Engineer: The target is 5-formyltetrahydrofolate cyclo-ligase from Helicobacter: MKDHKINALLRKWVRPGLSVLIYCPLKHEVDITPFIKWARQRKIRLFAPLMHPPCCTYAPYRLPLSTHQQTKQPRPSFLKTPLDLALVPILGMDCNFRRVGFGLGAYDRLFANLAKKPFTIFIARQILKSPHALGEPHDITADACLEPSHYFTHKRTINGRSFKHFDPLPAYRHRRFLLH

The starting design is a 66-residue minibinder: MSLKERIRELIRELKYILETEDLTDDTREFIERVIDIMEEGIDIIGERLFRQIKRLLKEMMRRNNQ

Structure prediction before any mutation:
């Protein structure tokens, strides 16, 4: 199962002290539940999307979860902790690194209300990139993309402050992809 | 034809492809994932997402045939 490789990489990359937006995995998404369980036993602050149509926000990941339109989500909270990192499930992306996925623009609405954009990782069992523009200019984009055997960084994120906070074993990350 | 009917038609075509075509593991896995997404979300998939899904499927099939 390829999901195990994703969870292993996340455990190596995510450090105590970070505030991380996770997702509650659906069947077709990478199952990051092992990472979530691991992170909850450490000083890693987890948050999950909270659908409140027409809005989408986030709240601390606390059990038990509630259900909204077949999606699990945390209970509401007034706590607004800045996010350092966002783990975002995708189906694919376009030539501009814009997300293609389920959610009716929920991630776009969530990100629009953040004071600071977190370092954003698109996660899929295979990253499929369209050669054509599929998204709109306001759709969220990746800083990095993660699949079981590879990861990619967007050129712009190399020089960003967010890259400093996401400094797992760089030789492991880049050399596995770049050497192959 | 309604959007839901078009989605159901695409699901049937993809299931037929899974049964009849010689697919790489990556292509098979992607198609199975797309079927799951469309079946689970048929009531809330809009025209925009449906078009995006079709374009991704076209790209996946192109890669499978190389």
């Amino acid at each position: 199962m390829k999901d195990h490789k994703i969870n292993a990489l996340l455990r190596k990359w995510v450090r105590p002290g970070l505030s991380v937006l996770i997702y509650c995995p659906l069947k077709h998404e990478v199952d990051i539940t092992p990472f979530i369980k691991w992170a909850r036993q450490r000083k890693i602050r987890l948050f999950a999307p909270l659908m409140h149509p027409p809005c989408c926000t986030y709240a601390p990941y606390r059990l038990p979860l509630s259900t909204h339109q077949q999606t699990k989500q945390p209970r509401p909270s007034f706590l607004k902790t800045p996010l350092d990192l966002a783990l975002v499930p995708i189906l694919g992306m376009d030539c501009n690194f814009r997300r293609v996925g389920f959610g009716l623009g929920a991630y776009d609405r969530l990100f629009a209300n953040l004071a600071k954009k977190p370092f954003t990782i698109f996660i899929a069992r295979q990253i499929l990139k369209s050669p054509h523009a599929l998204g709109e200019p306001h759709d969220i984009t990746a800083d990095a993309c993660l699949e079981p055997s590879h990861y990619f960084t967007h050129k712009r994120t190399i020089n960003g402050r967010s890259f400093k906070h996401f400094d797992p074993l760089p030789a492991y990350r880049h050399r596995r992809f770049l050497l192959h | 034809m309604s959007l839901k009917e078009r989605i159901r038609e695409l699901i049937r075509e993809l299931k037929y492809i899974l049964e009849t075509e010689d697919l790489t593991d990556d292509t098979r896995e992607f198609i199975e994932r797309v079927i799951d997404i469309m079946e689970e979300g048929i009531d809330i998939i809009g025209e925009r997402l449906f078009r995006q899904i079709k374009r991704l499927l076209k790209e996946m099939m192109r890669r499978n045939n190389q």

How does it sit?

Analyst: Its second and third helices cover a hydrophobic patch formed by target Leu91, Val100 and Leu128, with binder Leu56 touching all three. Around it, binder Glu29, Asp36 and Arg48 form salt bridges with target Lys2, Lys27 and Asp139, respectively. All structures and binding changes here are computed, not measured.

Engineer: Is binding impaired by F30Y?

Analyst: No, it's predicted to be preserved. Binder Phe30, on the second helix, rests against target Leu91 and Leu128. Tyrosine keeps both, reaches target Gln126 and hydrogen-bonds to the Leu91 backbone. That bond may only repay the cost of taking a hydroxyl out of water. The starting design remains the current lead.

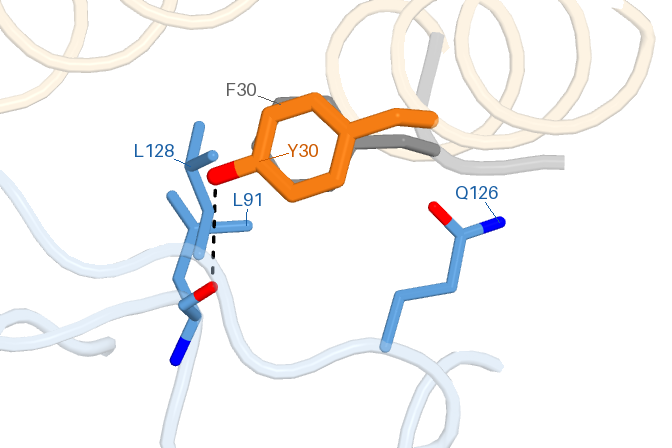
F30Y, with the old side chain in gray, the new one in orange, and target Leu91, Gln126 and Leu128 in blue. Only one of the repeated predictions is pictured each time, with dashes for its possible hydrogen bonds; the text goes by what most predictions agree on, which may be fewer bonds.

Engineer: Is the Q52V mutant a poorer binder than the current lead?

Analyst: Yes, a poorer one in the model. Binder Gln52, on the third helix, lies against target Val100 and Leu134 and hydrogen-bonds to the latter's backbone. Valine's short, nonpolar side chain cannot make that bond, which may explain the loss, though the mutant has no reliable modelled placement.

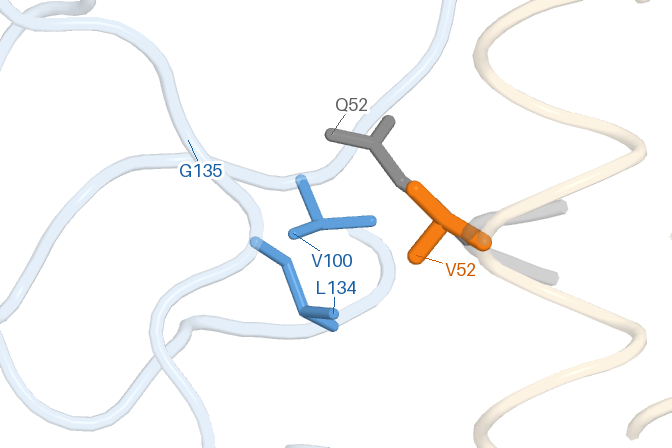
Q52V beside target Val100, Leu134 and Gly135.

Engineer: Is this binder improved by D36P/L56F?

Analyst: It appears not; predicted binding worsens. Binder Asp36 pairs with target Lys27, and binder Leu56 sits on the hydrophobic patch. The new contacts are uncertain. Proline removes the charge and may distort the second helix, while phenylalanine may crowd the patch, so either could be responsible.

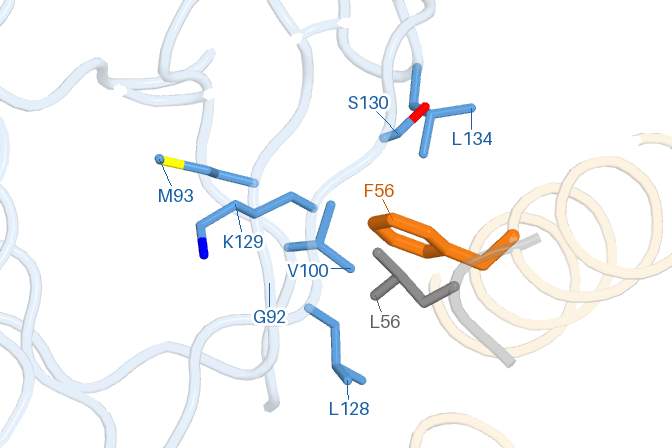
L56F among target Gly92, Met93, Val100, Leu128 and Leu134.

Engineer: Is binding impaired by V34S/E59Q?

Analyst: Yes, it's predicted to be. Binder Val34 only grazes target Leu91, and binder Glu59 leans on target Pro131. The mutant cannot be placed with confidence, and those modest contacts don't explain the decline.

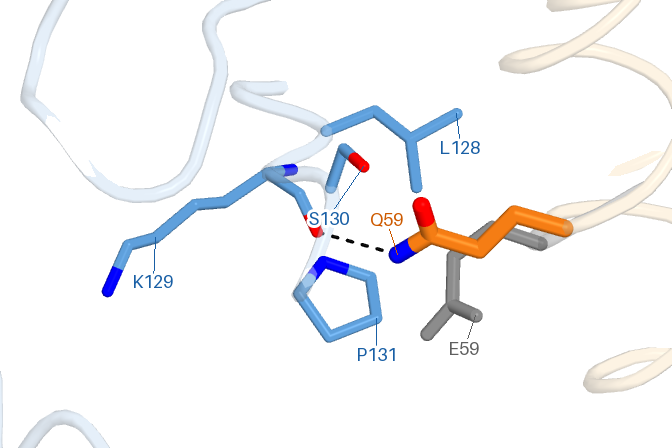
E59Q near target Leu128, Lys129, Ser130 and Pro131.

Engineer: Is the R33M mutant a poorer binder than the current lead?

Analyst: No, it is predicted to be a far better one. Binder Arg33, on the second helix, lies against target His28 and hydrogen-bonds to the backbone of target Leu91. Methionine keeps the His28 contact and gives up the bond. Meanwhile, binder Leu49 gains target Phe102, and binder Phe30 loses target Leu91. A flexible, uncharged side chain probably suits this partly hydrophobic spot because it avoids the cost of burying a charge. This mutant becomes the current lead.

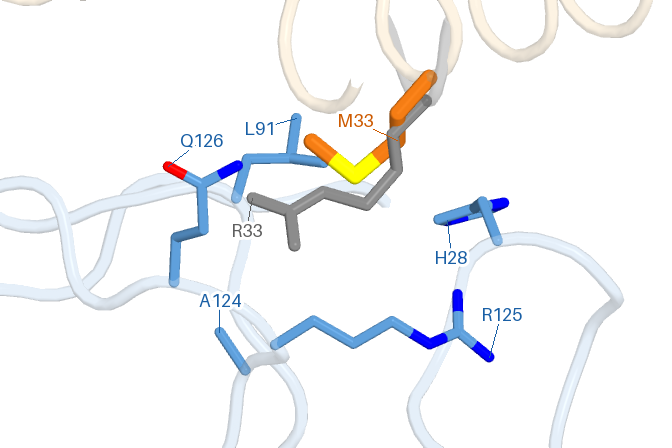
R33M with target His28, Leu91, Arg125 and Gln126.

Engineer: Is the current lead improved by E29R/F30G?

Analyst: It appears not; predicted binding hardly changes. Binder Arg29 puts a like charge beside target Lys2, replacing a salt bridge. Binder Gly30 has no ring to lay on target Leu128, but makes a backbone hydrogen bond to target Gln126. Binder Met33 now reaches both Gln126 and Leu128, which may help compensate. Neither substitution is kept.

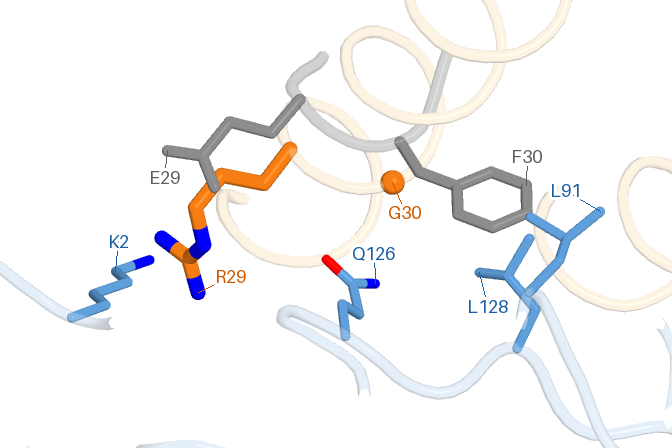
E29R/F30G with target Lys2, Leu91, Gln126 and Leu128.

Engineer: Is binding impaired by F30Y/L49K?

Analyst: Not at all; it's enhanced in the prediction. Binder Tyr30 keeps target Leu128, regains target Leu91 and hydrogen-bonds to its backbone. On the third helix, binder Lys49 trades leucine's contact with target Phe102 for a hydrogen bond to the backbone of target Gly101. Binder Arg48 also gains a salt bridge with target Glu136. F30Y alone is neutral in the starting design, but that lacks R33M, so the credit stays with the pair. Both join the current lead.

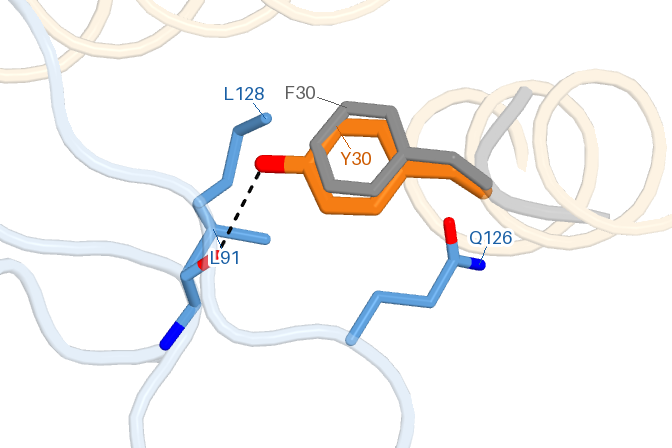
F30Y beside target Leu91, Gln126 and Leu128.

Engineer: Is the M33F/M60V mutant a poorer binder than that lead?

Analyst: No, an equivalent one by prediction. Binder Phe33 keeps target His28 and adds target Leu91 and Phe102, while binder Val60 touches target Leu128 as methionine does. More contacts need not mean a better design, and the current lead stands.

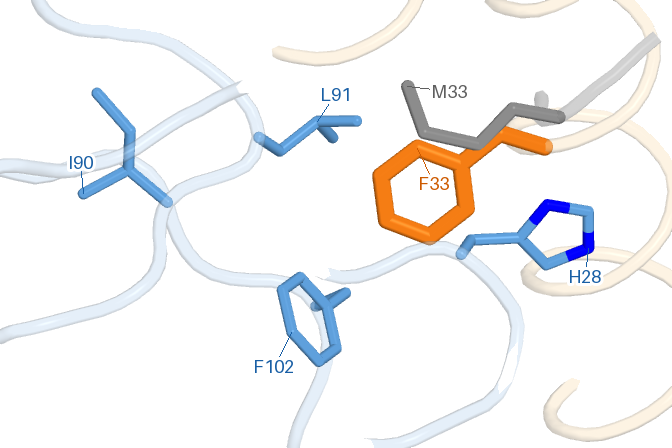
M33F among target His28, Ile90, Leu91 and Phe102.

Engineer: Is this binder improved by D26H/L56A?

Analyst: It appears not; predicted binding worsens sharply. Binder Asp26 forms a salt bridge with target Lys2 and a backbone hydrogen bond with target Gln126, while binder Leu56 covers target Leu91, Gly92 and Val100. No dependable arrangement emerges for the mutant. Histidine presumably forfeits the charge pair and alanine leaves a hollow, but their effects can't be separated.

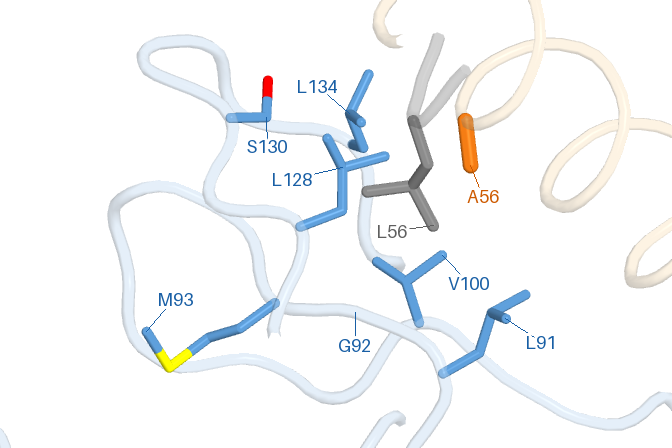
L56A facing target Leu91, Gly92, Val100 and Leu128.

Engineer: Is binding impaired by I37V/M60L?

Analyst: No, it's expected to hold. Binder Val37, though smaller than isoleucine, still meets target His28 and Phe102, and binder Leu60 still meets target Leu128. Both sites seem to tolerate a similar hydrophobic side chain. The current lead is unchanged.

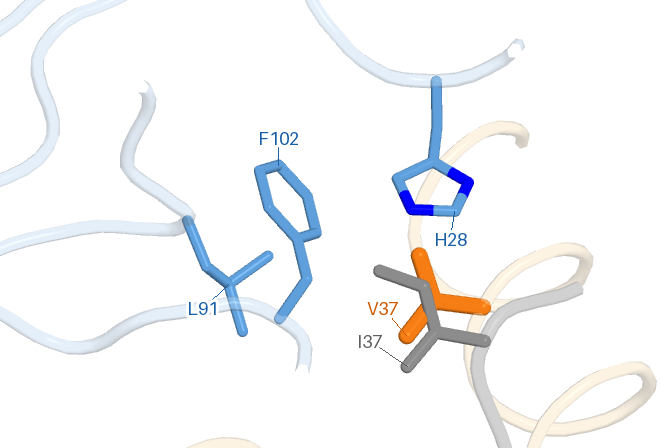
I37V next to target His28, Leu91 and Phe102.

Engineer: Is the Y30V/R55L mutant a poorer binder than the current lead?

Analyst: Yes, it is computed to be poorer. Binder Val30 touches target Gln126 and Leu128 but loses tyrosine's packing and hydrogen bond at target Leu91. On the third helix, binder Leu55 keeps target Leu134 but loses arginine's packing and hydrogen bond at target His132. Either substitution, or the combination, could account for the drop.

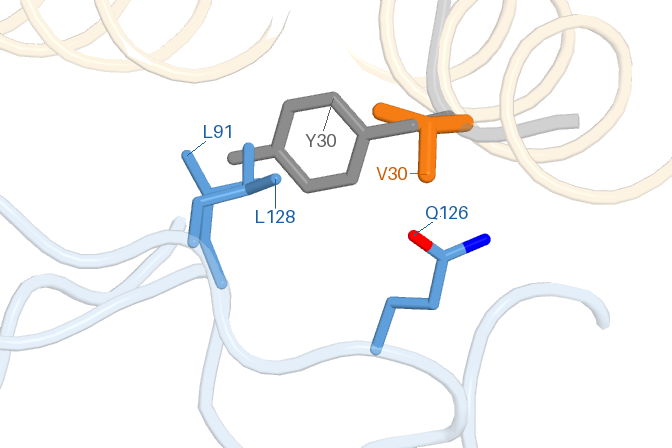
Y30V with target Leu91, Gln126 and Leu128.

Engineer: Is this binder improved by Y30E/L56K?

Analyst: It appears not; modelled binding is far worse. Binder Tyr30 and Leu56 both cover the hydrophobic surface around target Leu91. Where their replacements would sit is unclear, but burying charges on that surface is likely to be costly.

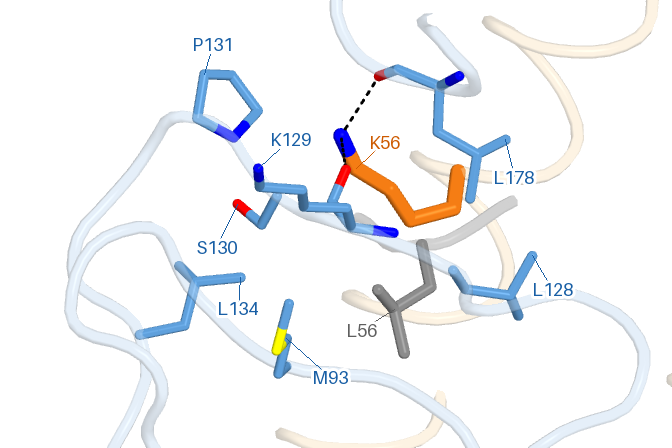
L56K near target Met93, Leu128, Ser130 and Leu134.

Engineer: Is binding impaired by R55E/M60L?

Analyst: Not at all; it's predicted to be enhanced. Binder Glu55 stays against target Leu134 while giving up target His132, so that hydrogen bond seems dispensable. Binder Leu60 takes methionine's place on target Leu128. These contacts don't explain the gain, and neither substitution appears on its own. Both enter the current lead.

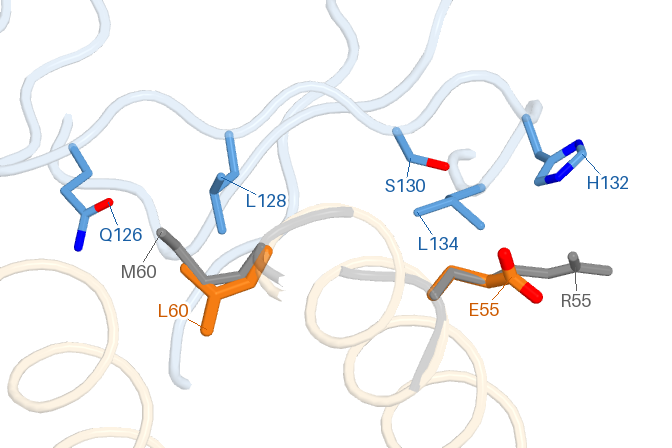
R55E/M60L with target Leu128, His132 and Leu134.

Engineer: Is the K49N/L60A mutant a poorer binder than that lead?

Analyst: No, the model finds it equivalent. Binder Asn49 keeps the hydrogen bond to the target backbone at Gly101 and adds one at Gly103, while binder Ala60 scarcely reaches target Leu128. Binder Ile44 and Ile45 also settle against target Phe102, so gains may offset the lost packing. The pair isn't carried forward.

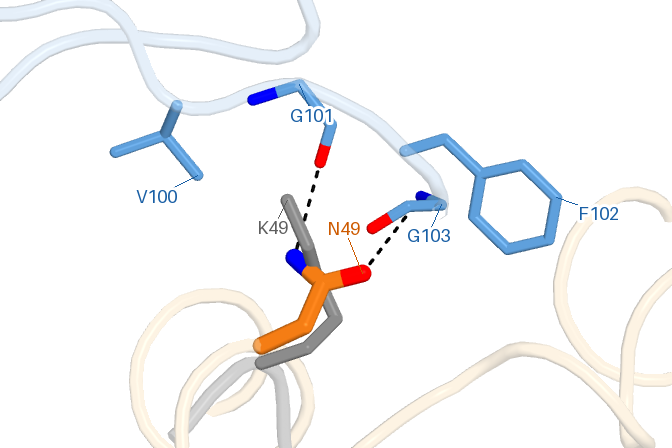
K49N beside target Val100, Gly101, Phe102 and Gly103.

Engineer: Is this binder improved by R48V?

Analyst: It appears not; predicted binding stays about level. Binder Arg48, on the third helix, forms salt bridges with target Glu136 and Asp139, whereas valine makes no lasting contact. Those bridges may be worth little because water competes for the charges. The current lead keeps its arginine.

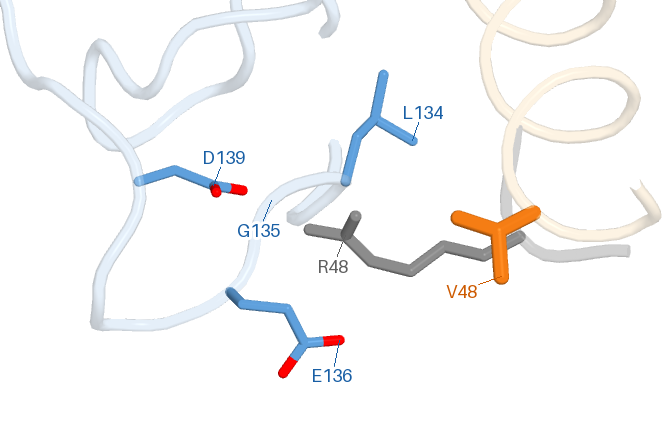
R48V near target Leu134, Gly135, Glu136 and Asp139.

Engineer: Which design is best overall?

Analyst: The one carrying F30Y/R33M/L49K/R55E/M60L, which is predicted to bind far better than the start and has a confidently modelled interface.

Its sequence is: MSLKERIRELIRELKYILETEDLTDDTREYIEMVIDIMEEGIDIIGERKFRQIKELLKELMRRNNQ

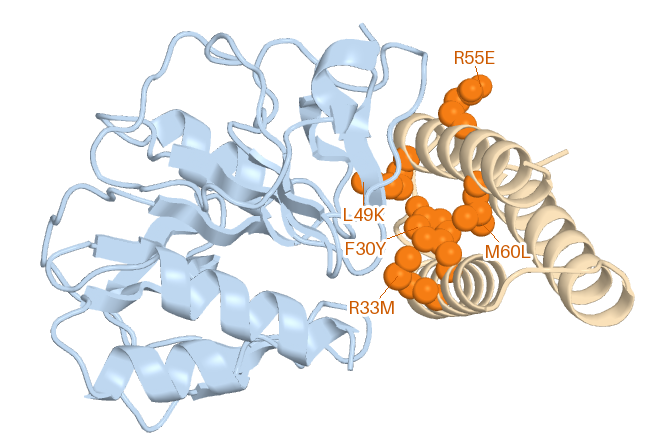
The whole final complex, with the target pale blue, the binder pale orange and the side chains that differ from the start as orange spheres.

Engineer: What does this target want from a binder?

Analyst: The predictions favor a hydrophobic center, with binder Leu56 over target Leu91, Gly92, Val100 and Leu128, and binder Leu60 alongside. They also favor uncharged, hydrophobic side chains at binder positions 33 and 37 against target His28, with R33M the clearest single gain. Positions 33, 37 and 60 seem to allow some variation in size.

Around that center, they favor hydrogen bonds to the target's backbone, from binder Tyr30, Lys49 and Gln52 to target Leu91, Gly101 and Leu134, respectively. The case for Gln52 is the most direct, while positions 30 and 49 accept some alternatives. At the edge, binder Glu55 is part of a favored pair, and acidic binder residues face target Lys2 and Lys27, though not every salt bridge matters, as R48V shows.

The predictions argue against arginine at binder position 33 and valine at 52. They also caution against shrinking, enlarging or charging Leu56, or placing proline at 36, histidine at 26, or valine or glutamate at 30, although that evidence comes entirely from paired substitutions.